The target was a GatB/YqeY domain-containing protein from Thermodesulfobacteriota.

Target sequence: MTLQEQIKQDLSLAIKAQNTEKKDALRVAMGEFGRMDKKALSDDEVVKVMIKLIKSEKELLEKSGKPLESPFIQVIEAYLPKPATEEEVMAWIGENVNLSEYKNKMQAMSVIIKHFGARVEGNAVKAILQKIP

Starting minibinder: GVDVRDLRTLKDVAEAIGRLLEEDRDEEAKELARRANREQKDLSDEAKAFLDMFLLRFRPVRRQ

Folding the sequences together gives this model.
Amino acid sequence: MTLQEQIKQDLSLAIKAQNTEKKDALRVAMGEFGRMDKKALSDDEVVKVMIKLIKSEKELLEKSGKPLESPFIQVIEAYLPKPATEEEVMAWIGENVNLSEYKNKMQAMSVIIKHFGARVEGNAVKAILQKIP
Amino acid sequence: GVDVRDLRTLKDVAEAIGRLLEEDRDEEAKELARRANREQKDLSDEAKAFLDMFLLRFRPVRRQ
Repeated sequence: MTLQEQIKQDLSLAIKAQNTEKKDALRVAMGEFGRMDKKALSDDEVVKVMIKLIKSEKELLEKSGKPLESPFIQVIEAYLPKPATEEEVMAWIGENVNLSEYKNKMQAMSVIIKHFGARVEGNAVKAILQKIP
Repeated sequence: GVDVRDLRTLKDVAEAIGRLLEEDRDEEAKELARRANREQKDLSDEAKAFLDMFLLRFRPVRRQ
């Protein structure tokens, strides 16, 4: 079952359960999928849409001086992949990255983020790279 | 400085962001990334993907 299909199914269940917050958030997500030029989105494409939705909501909250949390964000974040652990990232770097190829090790952030995608963020990758001699 | 008009490839972006991070200028690195995403039309697909994920923020777990 694709992520898009799971979200569609979860919307139907949220309507049936009268879970208004989940229903409203998933309707927004399904609307964005429908604005794409294709009927079926890959899981990567769905994740990109979900990230954009979270980013837009956080921008509104920031402008309003509010905490960067809301029921909308909580619902949408549940569909993103689980964050990578520090141990997982360090192991991957040890097996796949030659840090001596880079003028400075922070430049390796690009290949690390390219591999892990939504499972990491820049601040976490920086902290991990600073721990490697 | 780096002009966002000069940032097109993943290499360009990784060097510019990496240098700012090396100098602990994290907020400047984020601002540069936002400007490049917004203003540079000729970013490669790889550079766009990197900047999107670099700027991605999940709920902060460490701010307890």

All structures and binding effects described here came from computer predictions, and none was measured in an experiment.

The first mutant combined R57K, in the binder's third helix, with R59K, in the tail that follows it. Its predicted binding strength grew greatly. R57 had formed a salt bridge with target E121. The shorter lysine kept that bridge, packed against A118 and E121, and added hydrogen bonds to the backbones of target A118 and G122, suggesting a closer fit. Position 59 traded a salt bridge with target E77 for a backbone hydrogen bond to N123. The credit could not be divided between the replacements, and both were carried forward in the incumbent, the best design so far.

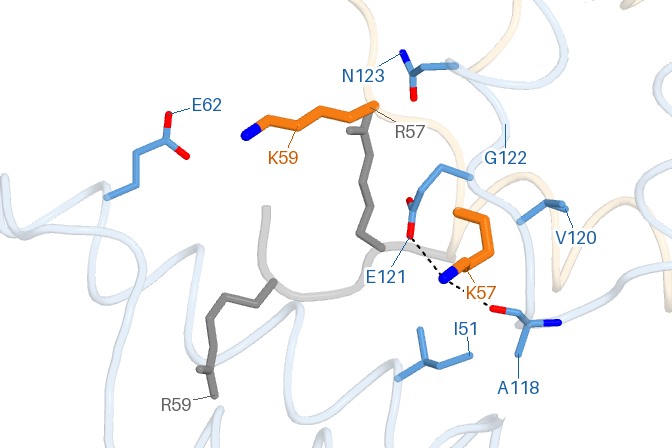
R57K and R59K near target A118, E121, G122 and N123, with the old binder laid onto the new pose, old side chains in gray, new ones in orange and target residues in blue. The close-ups each come from a single predicted structure, whose polar contacts are dashed; the text counts only contacts that most of the models share.

With L56A in the third helix and F58Y in the tail, the modelled bond with the target was far weaker than in the incumbent. L56 had rested against target K48, I51 and K52, and F58 against G122 and N123. Alanine removes most of leucine's nonpolar surface, while tyrosine adds a hydroxyl that needs room and a partner. Either could have hurt, but the mutant could not be placed on the target with confidence.

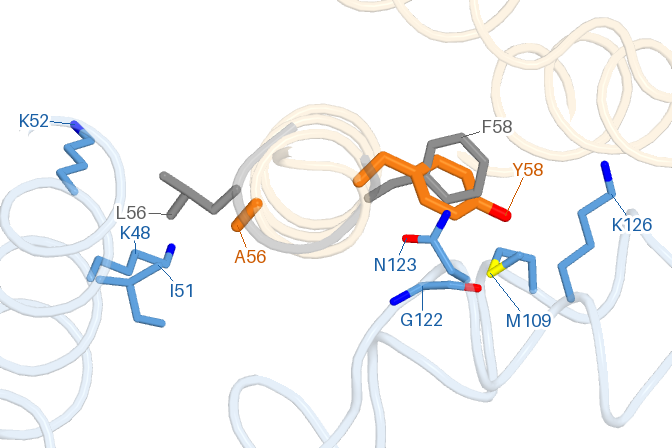
L56A and F58Y laid onto the earlier design's pose, near target K48, I51, K52, G122 and N123.

Engineered into the incumbent, R63S left predicted binding about the same. Neither arginine nor serine made a lasting target contact from this spot near the end of the tail, and the replacement was not kept.

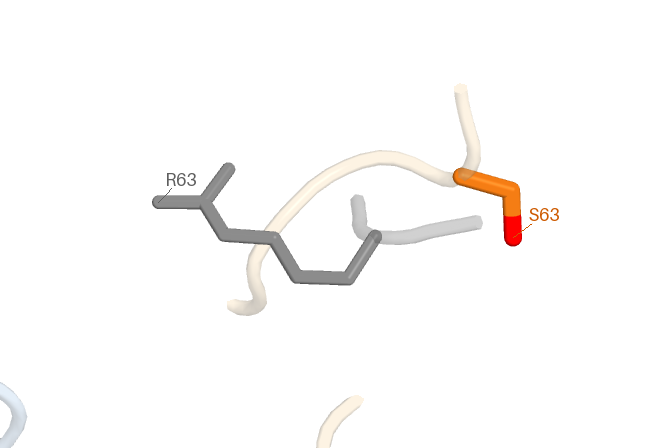
R63S, with the old binder laid onto the new pose and no target residue close enough to draw.

For predicted binding, L55Y was very harmful. The binder's L55, in the third helix, had only grazed the target's K55, yet with tyrosine there was no reliable model of the complex. The contacts did not explain so large a loss, though the bulky ring may have disturbed the binder's own packing.

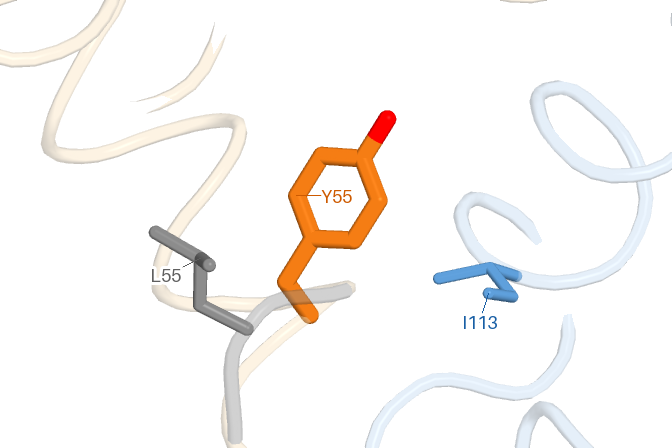
L55Y laid onto the earlier design's pose, with target I113.

For the mutant pairing L10M in the first helix with K59F in the tail, computed binding strength shrank sharply. Methionine lay against target S110 just as leucine had. Phenylalanine kept the backbone hydrogen bond to target N123 and gained a contact with target K55, while binder F50 lost its packing on target M109. Removing a positive charge near target E62 and E121 may have been costly, but L10M could also have been responsible.

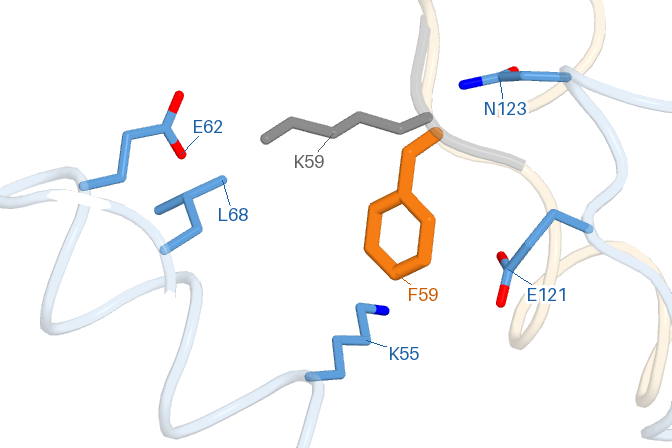
K59F with target K55, E62, E121 and N123.

In the K57Y mutant, the bond with the target was predicted to be weaker than in the incumbent. Tyrosine preserved the hydrogen bonds to target A118 and G122 and spread across I51, I113 and G117, but it could not replace lysine's salt bridge with E121. Binder K59 picked up that glutamate instead, while binder E46 lost its bridge to target K114 and L10 slipped off target S110. The extra packing apparently did not repay these losses.

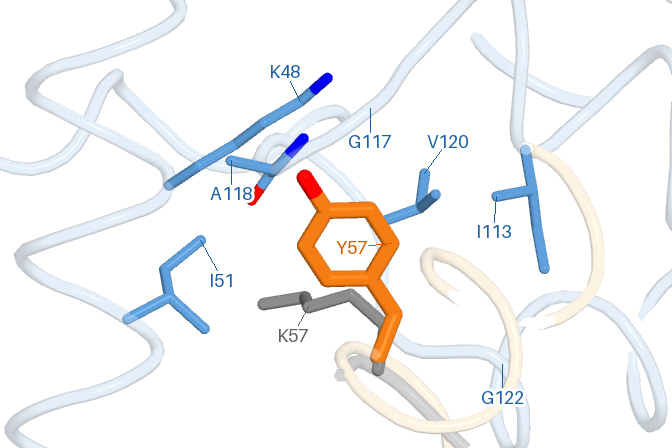
K57Y among target I51, I113, G117, A118 and G122.

Introducing E39R in the second helix together with K57R greatly loosened predicted binding. E39 had no stable target contact, whereas K57 was closely engaged with target A118, E121 and G122. The mutant had no dependable pose. Returning to arginine may have undone the earlier gain, but the starting design had a pose with arginine there, so the charge reversal at position 39 was also a suspect.

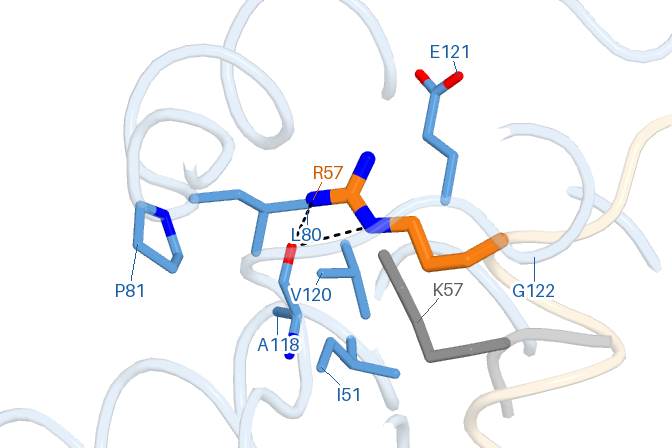
K57R with target I51, A118, E121 and G122.

For modelled binding, L56A combined with P60L in the tail was highly damaging. Again the leucine that covered target K48, I51 and K52 was gone, and again no trustworthy pose emerged. That pointed toward L56 without isolating it: P60 only brushed target N123, but proline's rigidity may have helped shape the tail.

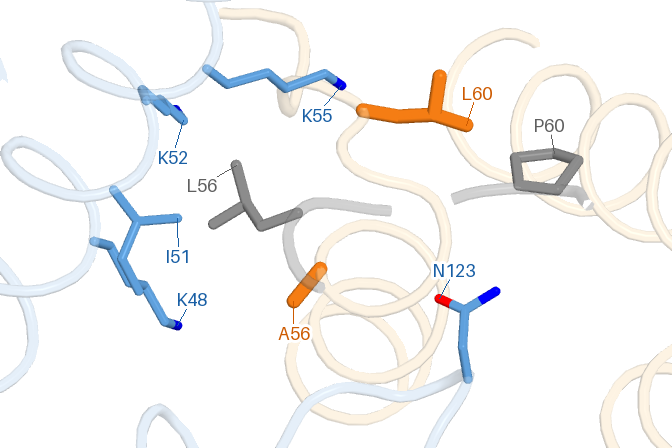
L56A and P60L laid onto the earlier design's pose, near target K48, I51, K52 and N123.

For the mutant carrying F58Y and K59H, predicted binding strength fell steeply. These neighbouring tail residues had both met target N123, F58 by packing and K59 through a backbone hydrogen bond. The mutant's placement was too uncertain to show whether the added hydroxyl or the loss of lysine's charge mattered more.

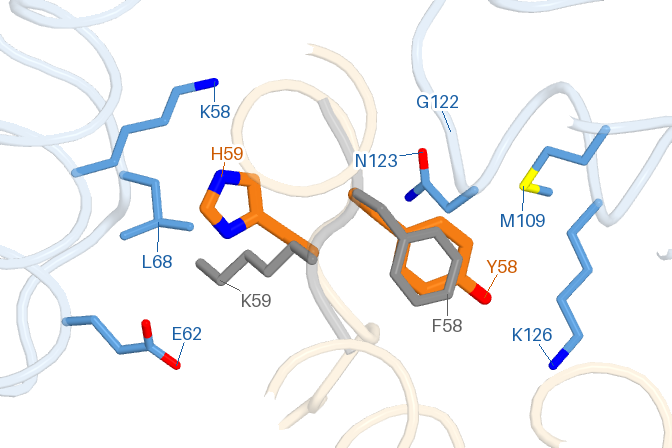
F58Y and K59H near target E62, G122, N123 and K126.

With K57H, the computed bond with the target was much weaker than in the incumbent. Histidine touched target I51 and E121 and kept the backbone pairing with G122, but lost both the E121 salt bridge and the hydrogen bond to A118. Tyrosine had kept that hydrogen bond and suffered less, which suggested that both the charge and the reach to A118 counted.

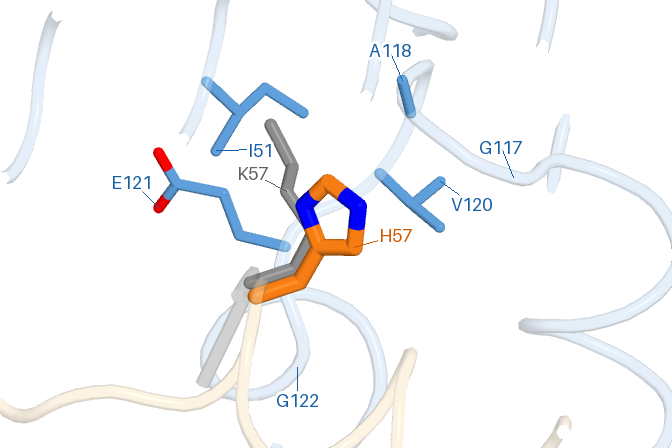
K57H with target I51, A118, E121 and G122.

Built into the incumbent, K30Y tightened predicted binding. In the binder's second helix, K30 had held a positive charge close to the target's K55. Tyrosine removed that likely repulsion and formed a hydrogen bond with the same lysine. Elsewhere, binder D24 gained a hydrogen bond to target Q130 and binder K59 a salt bridge with target E62, although binder L21 lost a backbone hydrogen bond to target K126. This mutant became the incumbent.

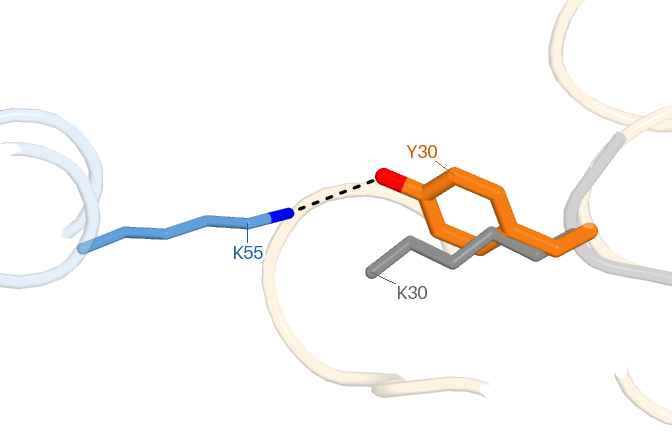
K30Y beside target K55.

For predicted binding, Y30I was very detrimental. Isoleucine, short and nonpolar, made no persistent target contact. The hydrogen bond to target K55 disappeared, as did the new links to target Q130 and E62, while binder L21 and F58 made contact with target K126. Since isoleucine is also uncharged, tyrosine's advantage probably went beyond relieving repulsion and involved its reach or hydroxyl.

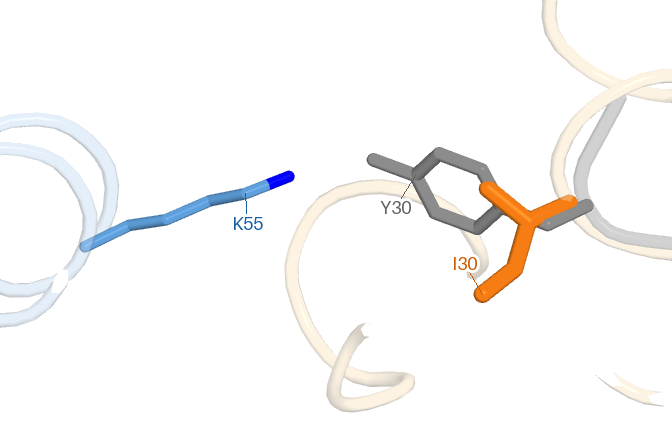
Y30I beside target K55.

For the mutant with R19V in the first helix and M53Q in the third, modelled binding strength dropped a long way. Position 19 only skimmed target N104 before and after. M53 had nestled against target K48, I113 and G117; glutamine kept the latter contacts and hydrogen-bonded to the A118 backbone, but left K48. Binder Y30 and L55 also lost their hydrogen bonds to target K55, and L56 its contact with target K52. A polar amide may have suited this patch poorly, though R19V could not be cleared.

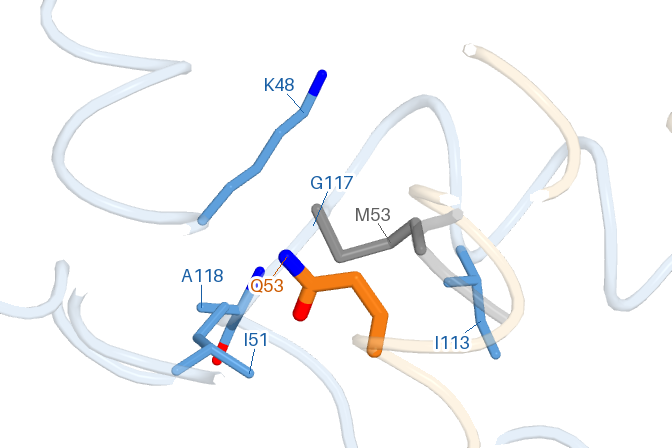
M53Q among target K48, I113, G117 and A118.

In the mutant joining F54Q in the third helix with F58Y, the expected bond with the target was far weaker than in the incumbent. F54 had made only glancing contact with target I113, but its ring may have supported the binder's fold. No pose could be trusted, as with every mutant that put tyrosine in place of F58, against target G122 and N123, although that replacement was never tested alone.

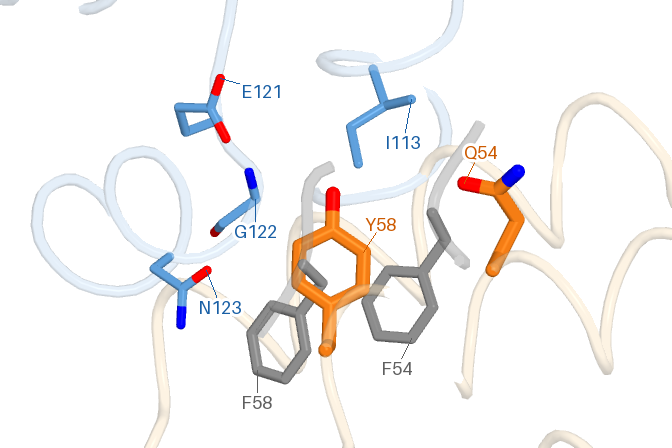
F54Q and F58Y laid onto the earlier design's pose, near target I113, G122 and N123.

Added to the incumbent, A49N roughly preserved predicted binding. The third-helix alanine had no regular target contact, and asparagine merely grazed target K48. Binder D24 lost its hydrogen bond to target Q130, so that bond was probably dispensable. The replacement was not kept.

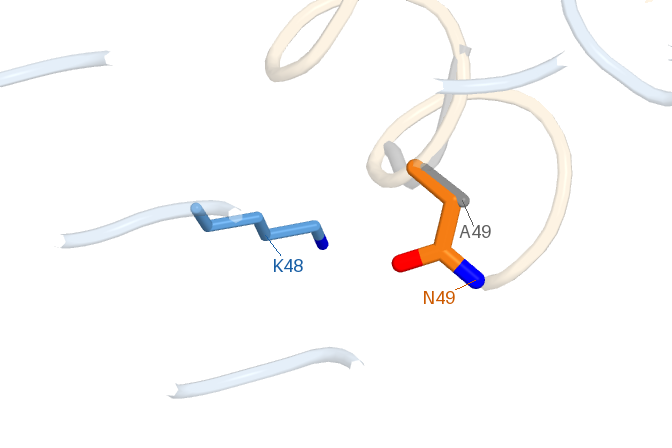
A49N near target K48.

For computed binding, M53Q together with F58T was severely harmful. Two nonpolar side chains, which had covered target K48, I113, G117, G122 and N123, became polar, and the binder settled into a different pose. There Q53 packed and hydrogen-bonded with target R35, and T58 just reached target G34. Those contacts were evidently a poor substitute for the original site.

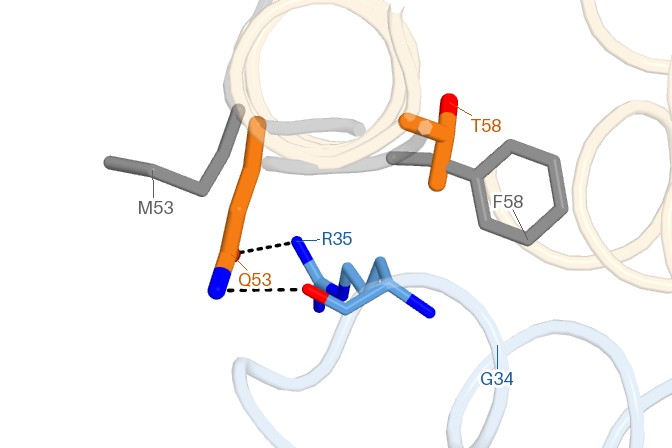
M53Q and F58T near target G34 and R35, with the old binder laid onto the new pose.

For the mutant combining G18A in the first helix with M53R, predicted binding strength declined greatly. Where glycine had made only faint contacts, alanine packed against target M106 and Q107 and formed a backbone hydrogen bond to N104. Arginine retained only target I113 from methionine's contacts, and binder E46 lost its salt bridge to target K114. A positive charge near target K48 and K114 was a plausible cause, but alanine might also have shifted the first helix, where L10 left target S110.

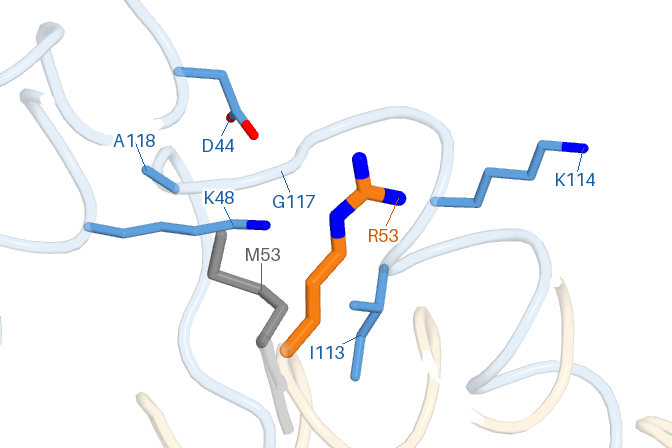
M53R among target K48, I113, K114 and G117.

In the D52E mutant, the modelled bond with the target was about as strong as in the incumbent. The third-helix aspartate had scarcely reached target K48, and the longer glutamate formed a salt bridge with it. Exposed salt bridges often yield little because water competes for both charges, which may explain the result. The incumbent stayed.

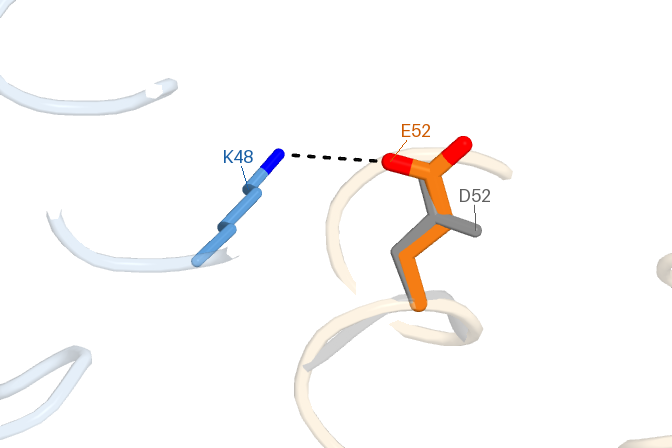
D52E beside target K48.

Placed in the incumbent, D45G left predicted binding essentially unchanged. Neither residue held a target contact from this third-helix position, and glycine's tendency to destabilize helices had no evident cost. It was not carried forward.

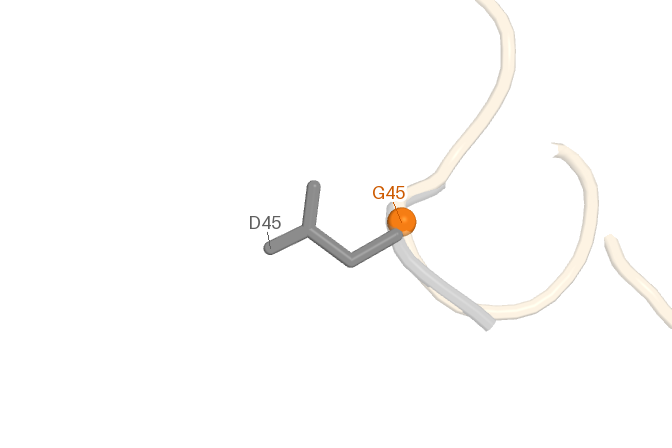
D45G, with no target residue close enough to draw.

The best design overall carried K30Y, R57K and R59K. It had a confidently modelled interface and was predicted to bind far better than the starting minibinder.

Final sequence: GVDVRDLRTLKDVAEAIGRLLEEDRDEEAYELARRANREQKDLSDEAKAFLDMFLLKFKPVRRQ

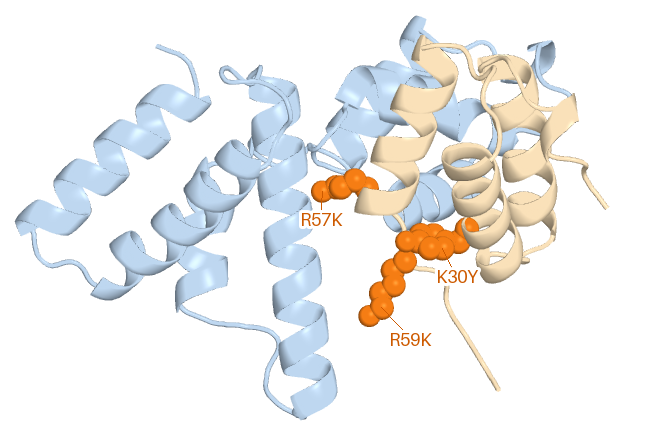
The whole final complex, with the target in pale blue, the binder in pale orange and the side chains that differ from the start as orange spheres.

Against this target, the predictions favor an interface centred on the binder's third helix and the start of its tail. Position 57 does best with lysine, which pairs with target E121 while hydrogen-bonding to the backbone at A118 and G122; tyrosine and histidine fall short. Position 30 favors tyrosine, a neutral hydrogen-bond partner for target K55, over lysine or isoleucine. Lysine also appears to suit position 59, beside target E62, though it was never changed alone.

Around these, the models favor keeping nonpolar side chains: binder F50 on target M109, S110 and I113, M53 on I113 and G117, L56 on I51, and F58 on G122 and N123. F50 was never varied, and the others changed only in pairs, so this advice is less certain. Acidic binder residues E15, D24, D26 and E46, also untested, meet the target's K103, K126 and K114.

The predictions argue against tyrosine at binder position 55 and, more tentatively, against polar groups at 53, 54 and 58 or positive charges facing the target's lysines. The replacements tried at peripheral positions 45, 49, 52 and 63 offer little predicted gain, even when they add a salt bridge.